Designing a minibinder against translation initiation factor 5A

The target is translation initiation factor 5A, a small protein that assists the ribosome in protein synthesis.

Target sequence: METTVEEIKKCREGKFILIDNAPCKVTSLKISKPGKHGEAKARLEAVGIFDGQKRVIVKPAGHKVRIPIVIKKNAQVISISGDNAQLMDLEDYSMFETRIPDDLKGKVVEGGEVVIWKFGDYVMIKGVKA

The binder is a helical minibinder of 67 residues.

Starting sequence: SEAYEREMQRLMDELYARVKALEARARREGWSEEELARRKRELEDEYTRKGRDALHAEERRQRAAAQ

This is the structural model for those sequences.
């Protein structure tokens, strides 16, 4: 999975980061300093995007974390089977399957077009195109 | 919850106190920068584990309260 590097103190709520090689979305960042001479520490809380597990890390505010490079693409819905959609990447015609998010059920239809986000081999549907 | 936030703040205060003590010992005993950095990382990893334990305990309490 391709990544960049960022200081943990810049990883505000909503940002994607890797914790233990898992892509996570930050839910809380708190920076504290113990006095005028102490090193600032960060407490970061996040939820795994694909496993739903809550995580916390405690590190210096300047600690470097890996940021996954998210690739945004368009795909066509080829078929729907239960809660899953089979999709075709509109650039390279590769085929893949992923779960339809609950908030997009009823909006994702066969033959329709969706916006997807790729995190290495992981794929999520982020929205539908009009 | 408020209880979870108080526990997390207590853990952070404790970490800072232990880091400060470690730094003082390093100066007194003449540790290399590399040795001090290694021991600081060990403390940070310990408190990451403690923070995760506190988070999981809070999740269990919330699930139990919802039943």
């Amino acid at each position: 999975m391709e990544t960049t590097v960022e200081e943990i103190k810049k990883c505000r709520e909503g940002k994607f980061i890797l914790i233990d090689n898992a892509p996570c979305k930050v839910t809380s960042l708190k920076i504290s300093k113990p006095g005028k001479h102490g090193e600032a520490k960060a407490r970061l809380e996040a939820v795994g995007i694909f496993d739903g597990q809550k995580r916390v890390i405690v590190k210096p505010a300047g600690h470097k974390v890996r940021i996954p490079i998210v690739i945004k693409k368009n795909a066509q819905v080829i078929s729907i089977s239960g809660d899953n959609a089979q999709l075709m990447d509109l650039e390279d015609y590769s085929m893949f399957e992923t779960r339809i998010p609950d908030d997009l059920k009823g909006k994702v239809v066969e033959g329709g077009e969706v916006v997807i986000w790729k995190f290495g081999d992981y794929v999520m549907i982020k929205g539908v195109k009009a | 919850s408020e209880a979870y936030e108080r526990e997390m703040q207590r853990l952070m205060d404790e970490l800072y106190a232990r880091v400060k003590a470690l730094e003082a010992r390093a100066r007194r005993e003449g540790w290399s920068e590399e040795e001090l950095a290694r021991r600081k990382r060990e403390l940070e990893d310990e408190y990451t584990r403690k923070g995760r334990d506190a988070l999981h305990a809070e999740e269990r309490r919330q699930r139990a309260a919802a039943q």

The site lies mostly on the target's strands, where Val56, Ile57 and Val58 sit among charged residues such as Lys41, Arg43, Glu45, Lys54 and Lys59. Nearby loops contribute Asp20 and Pro34. All structures and outcomes here are computed by a prediction model, so real binding may differ.

Each mutant carries a substitution in the binder and is compared with the template, the best design so far. The starting design is the first template.

Thr48, on the binder's second helix, rests against the target's Ile57 and hydrogen bonds to the backbone of its Val58. Is Thr48Tyr predicted to strengthen or weaken binding? It is predicted to weaken it greatly, and the model cannot place the mutant reliably. Tyrosine's hydroxyl sits at the far end of a large ring, probably out of position for threonine's bond.

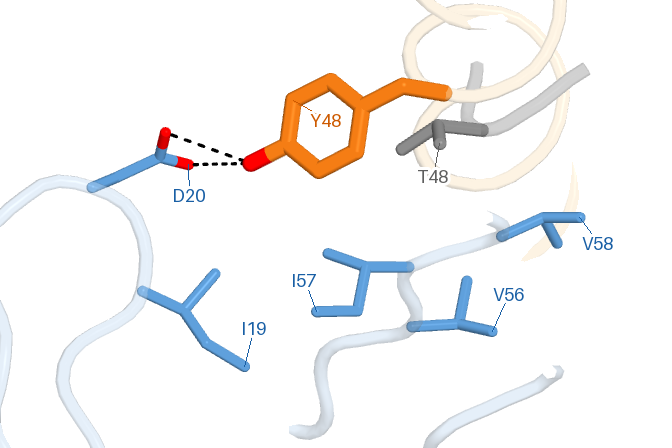
Thr48Tyr near the target's Val56, Ile57 and Val58, with the old side chain gray, the new one orange and target residues blue. The close-ups each come from a single predicted structure, whose polar contacts are dashed; the text counts only contacts that most of the models share.

Tyr16, on the first helix, lies against the target's Ser32, Pro34 and Lys41, and hydrogen bonds with the serine and the lysine's backbone. Would you expect Tyr16Arg to loosen the binder's hold? Yes, the predicted hold loosens sharply, leaving no dependable bound arrangement. Arginine likely suffers for replacing a largely nonpolar surface with a positive charge beside the target's Lys41.

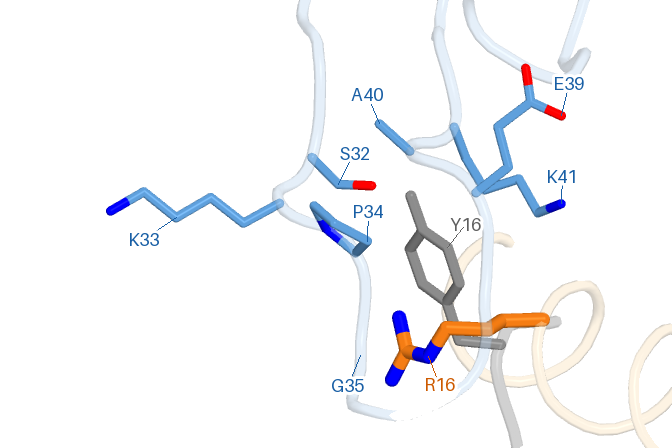
Tyr16Arg with the target's Ser32, Lys33, Pro34 and Lys41.

Is Thr48Val, at the threonine that touches the target's Ile57 and bonds to its Val58 backbone, an upgrade over the template? No, it is a large predicted downgrade, with no trustworthy complex. Valine has nearly threonine's shape but a methyl in place of the hydroxyl, which points to the hydrogen bond as what matters.

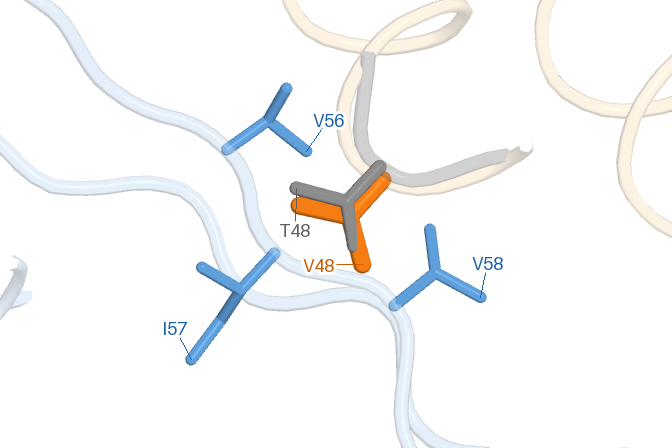
Thr48Val laid onto the template's pose, beside the target's Val56, Ile57 and Val58.

Leu55, on the second helix, leans on the target's Lys54 and Arg55. Does Leu55Thr strengthen binding? No, predicted binding gets much weaker, and the binder's position becomes uncertain. Those target side chains have long hydrocarbon stems, which a short, polar threonine probably covers poorly.

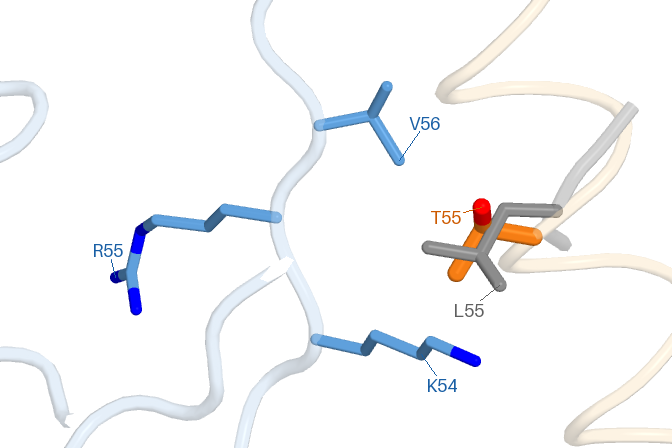
Leu55Thr with the target's Lys54, Arg55 and Val56.

Glu44, on the second helix, forms a salt bridge with the target's Lys41 and touches its Pro60. Does Glu44Asp affect how the binder binds? It seems to: predicted binding improves, and this mutant becomes the template. Aspartate keeps the salt bridge and gives up the proline contact. Its shorter side chain may hold the charge in place with less flexibility to lose.

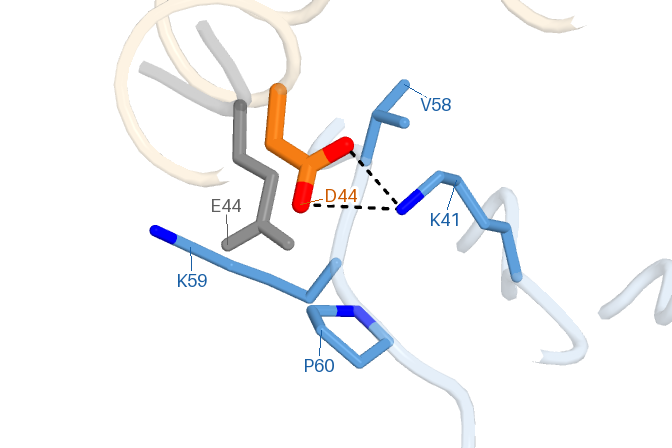
Glu44Asp with the target's Lys41, Val58, Lys59 and Pro60.

In the new template, Thr48 still meets the target's Ile57 and Val58 backbone. Does binding survive Thr48Val intact now that the binder has Asp44? No, it is again predicted to weaken severely, with no credible placement on the target. The improvement a helical turn away evidently does not make up for the missing hydroxyl.

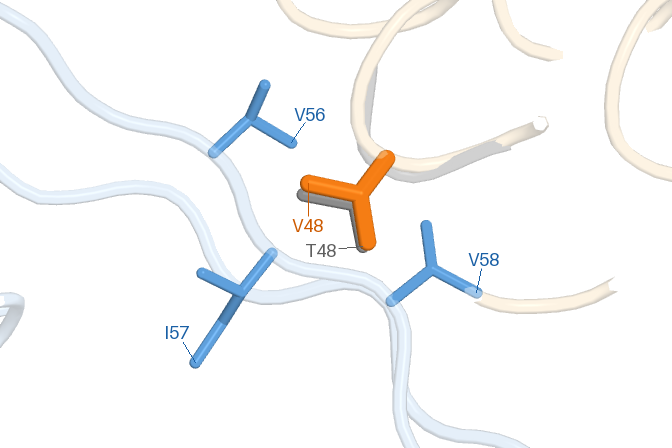
Thr48Val laid onto the Asp44 template's pose, with the target's Val56, Ile57 and Val58.

Met12, on the first helix, sits against the target's Val58. Is Met12Gln predicted to strengthen or weaken binding? The prediction is far weaker binding, and the model settles on no convincing complex. Glutamine has a similar reach, but its polar amide is probably costly to bury against a valine.

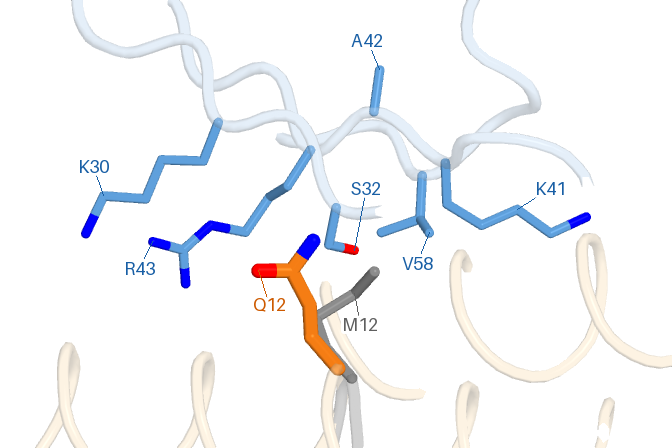
Met12Gln with the target's Ser32, Lys41, Arg43 and Val58.

Arg52, on the second helix, forms a salt bridge with the target's Asp20, and both touches its Val56 and hydrogen bonds to that residue's backbone. Would you expect Arg52Lys to loosen the hold? No, the modelled hold is essentially unchanged, and the template keeps arginine. Lysine preserves the salt bridge without the valine contacts, suggesting that those contacts are dispensable here.

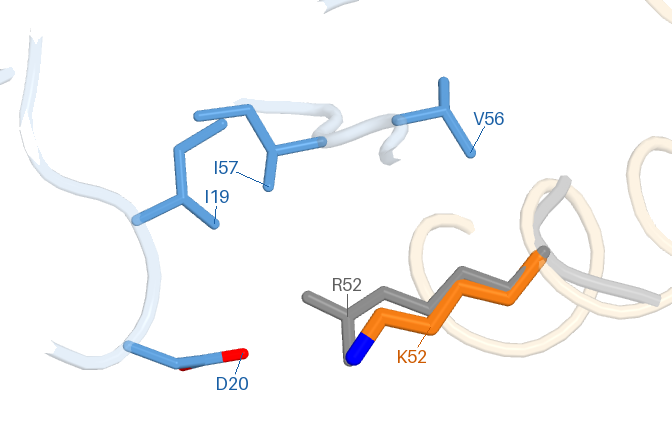
Arg52Lys with the target's Ile19, Asp20, Val56 and Ile57.

Asp53, on the second helix, makes no lasting contact with the target. Is Asp53Thr an upgrade for binding? Yes, it is a predicted upgrade, and Thr53 joins Asp44 in the template. Threonine makes no lasting contact either, so the contacts do not explain the gain.

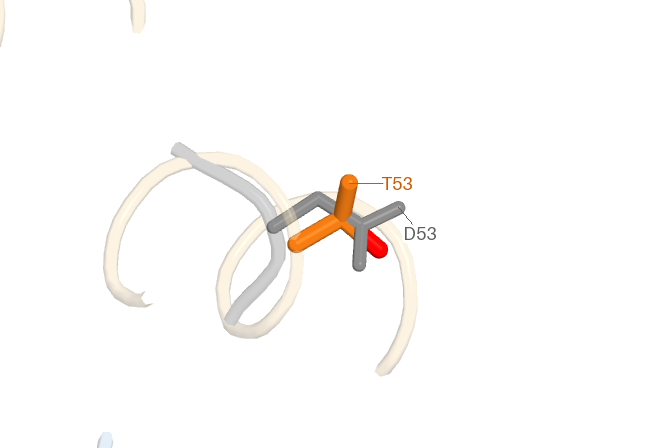
Asp53Thr, with no target residue close enough to draw.

Does Leu55Ile, changing the leucine that lies along the target's Lys54 and Arg55, strengthen binding? No, predicted binding stays about the same, and leucine remains. Isoleucine keeps the target's Lys54, leaves its Arg55 and reaches its Glu45 and Val56. Set beside the threonine result, this suggests that nonpolar bulk matters more than exact shape.

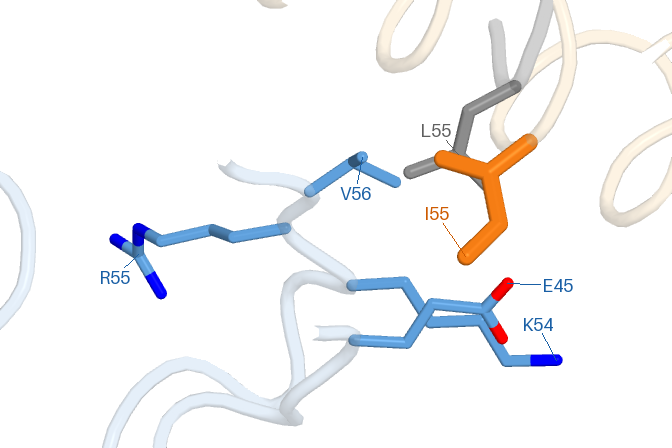
Leu55Ile with the target's Glu45, Lys54, Arg55 and Val56.

The binder's Asp44 pairs with the target's Lys41. Does Asp44Asn affect binding? It seems to: computed binding weakens drastically, and no reliable bound structure emerges. Asparagine is almost the same size as aspartate but neutral, so loss of the salt bridge is the likely cause.

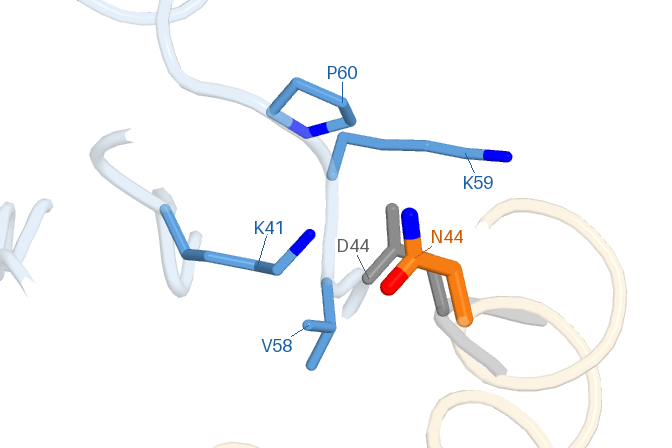
Asp44Asn laid onto the template's pose, near the target's Lys41, Val58, Lys59 and Pro60.

In the current template, Tyr16 hydrogen bonds to the target's Ser32 and nestles against that serine, Pro34 and Lys41. Does binding survive Tyr16Leu intact? Yes, and it is predicted to improve, so Leu16 enters the template. Leucine touches the same target residues without the hydrogen bond, while elsewhere the binder's Glu5 loses a salt bridge to the target's Lys30. Taken with the arginine result, this implies that the patch favors an uncharged, hydrophobic partner and does not need the hydroxyl.

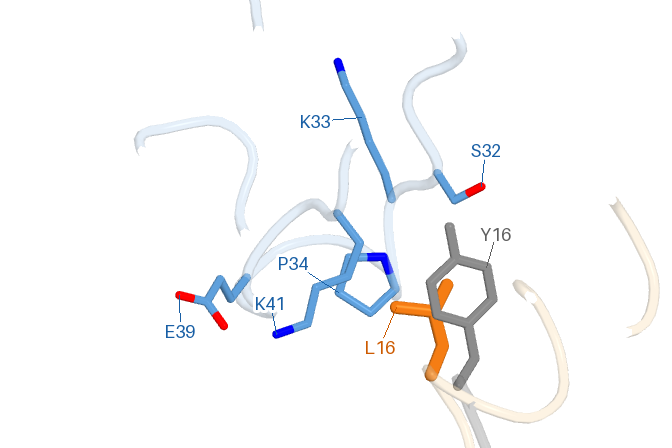
Tyr16Leu with the target's Ser32, Pro34 and Lys41.

Glu42, on the binder's second helix, has no persistent partner on the target. Is Glu42Ala predicted to strengthen or weaken binding? Neither; predicted binding holds about level, and the template is unchanged. Alanine also stays clear of the target, and it generally sits comfortably in a helix.

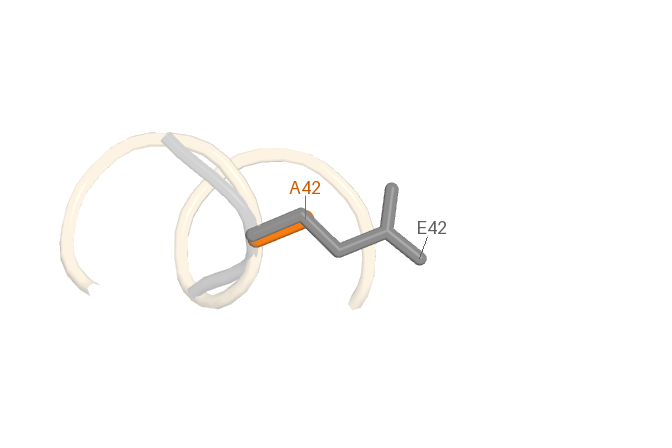
Glu42Ala, with no target residue near enough to show.

Would you expect Thr48Phe to loosen the hold, given threonine's contact with the target's Ile57 and bond to its Val58 backbone? Yes, the predicted hold loosens, and threonine stays. Phenylalanine touches the target's Ile57 and Lys59 but cannot make the bond. The binder's Arg52 and Glu59 also lose contact with the target's Val56 and Lys54, respectively, although its Glu5 regains the bridge to the target's Lys30 and its Asp44 reaches the target's Pro60.

The ring may nudge the helix off the strand. Why the loss is milder than with tyrosine or valine is unclear, since the template has also changed, but none of these replacements offers threonine's close-set hydroxyl.

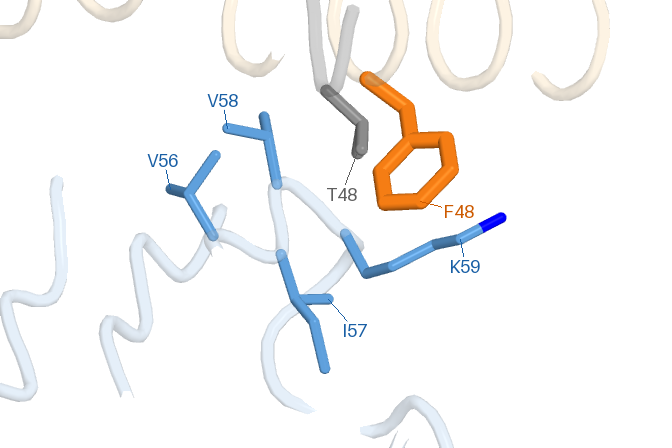
Thr48Phe with the target's Val56, Ile57, Val58 and Lys59.

Is Asp44Phe, at the aspartate that bridges to the target's Lys41, an upgrade? No, it is a steep predicted downgrade. The binder is modelled in a different position, with the phenylalanine against the target's Ile78, Gln86 and Met95. As with asparagine, removing the negative charge probably undermines the original arrangement, and the new contacts do not compensate.

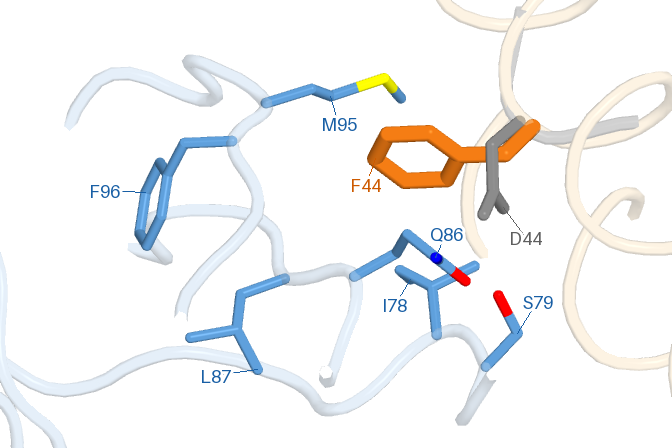
Asp44Phe with the old binder laid onto the new pose, near the target's Ile78, Gln86 and Met95.

Val19, on the binder's first helix, only grazes the target's Lys41. Does Val19Ser strengthen binding? No, predicted binding is much as before, and valine is retained. Serine's contact is just as faint. Elsewhere, the binder's Lys40 gains a salt bridge with the target's Glu39, while its Asp44 settles against the target's Lys41 but also nears that negatively charged glutamate. These shifts may offset one another.

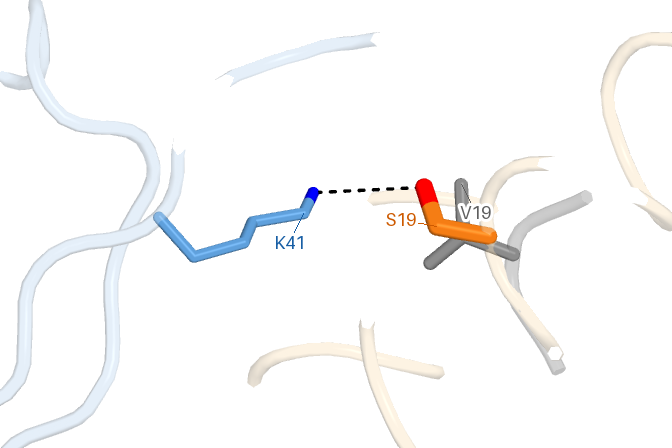
Val19Ser beside the target's Lys41.

Asp45, on the second helix, forms a salt bridge with the target's Lys59. Does Asp45Met affect binding? It does not appear to in the prediction, and the template keeps aspartate. Methionine finds no regular partner on the target, so this bridge seems to contribute little, unlike the one next door at binder position 44. It may be more exposed to water, which weakens charge pairing.

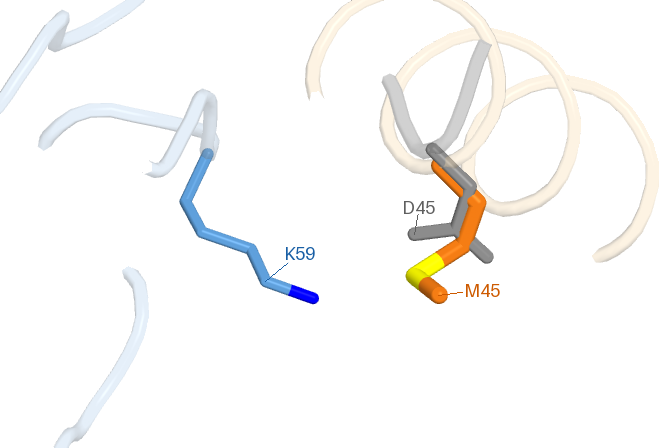
Asp45Met beside the target's Lys59.

Gln62, on the second helix, just brushes the target's Lys54. Does binding survive Gln62Met intact? Yes, it is predicted to be intact but no better, so the template stands. Methionine makes no sustained contact, and the position is probably too peripheral to matter much.

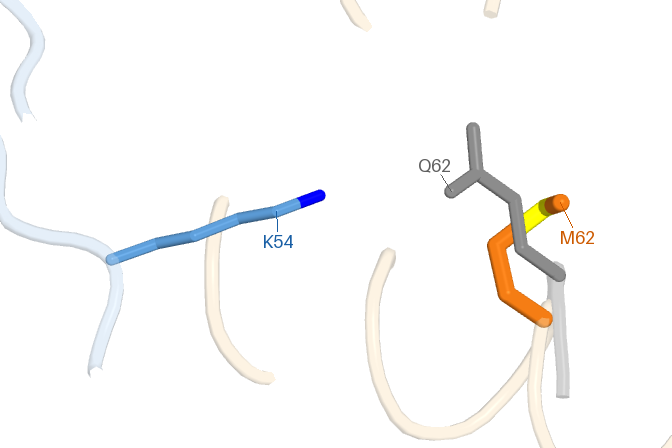
Gln62Met beside the target's Lys54.

The best design overall is Tyr16Leu + Glu44Asp + Asp53Thr. It is predicted to bind far better than the starting design, with a confidently modelled interface.

Final sequence: SEAYEREMQRLMDELLARVKALEARARREGWSEEELARRKRELDDEYTRKGRTALHAEERRQRAAAQ

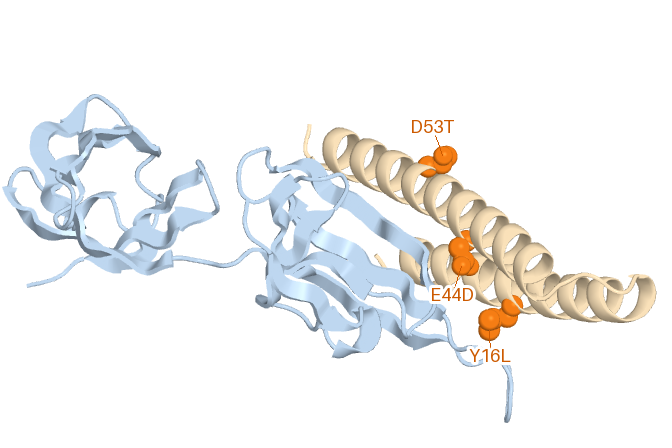
The whole final complex, with the target pale blue, the binder pale orange and the side chains that differ from the start as orange spheres.

What does this target want from a binder? The predictions favor firm polar anchors on the second helix. One is threonine at binder position 48, bonding to the backbone of the target's Val58. The other is a negative charge at position 44 facing the target's Lys41, with aspartate preferred to glutamate.

Around those anchors, they favor hydrophobic side chains: methionine at binder position 12 against the target's Val58, leucine at 16 against its Ser32, Pro34 and Lys41, and leucine or isoleucine at 55 beside its Lys54. Arginine or lysine serves at binder position 52, opposite the target's Asp20. Threonine is preferred to aspartate at 53 for reasons the contacts do not reveal, and binder positions 19, 42, 45 and 62 tolerate the substitutions tried.

The predictions argue against replacing the binder's Thr48, even with a residue of the same shape, against removing the charge at 44, and against putting glutamine at 12, arginine at 16 or threonine at 55, where the target appears to want nonpolar cover.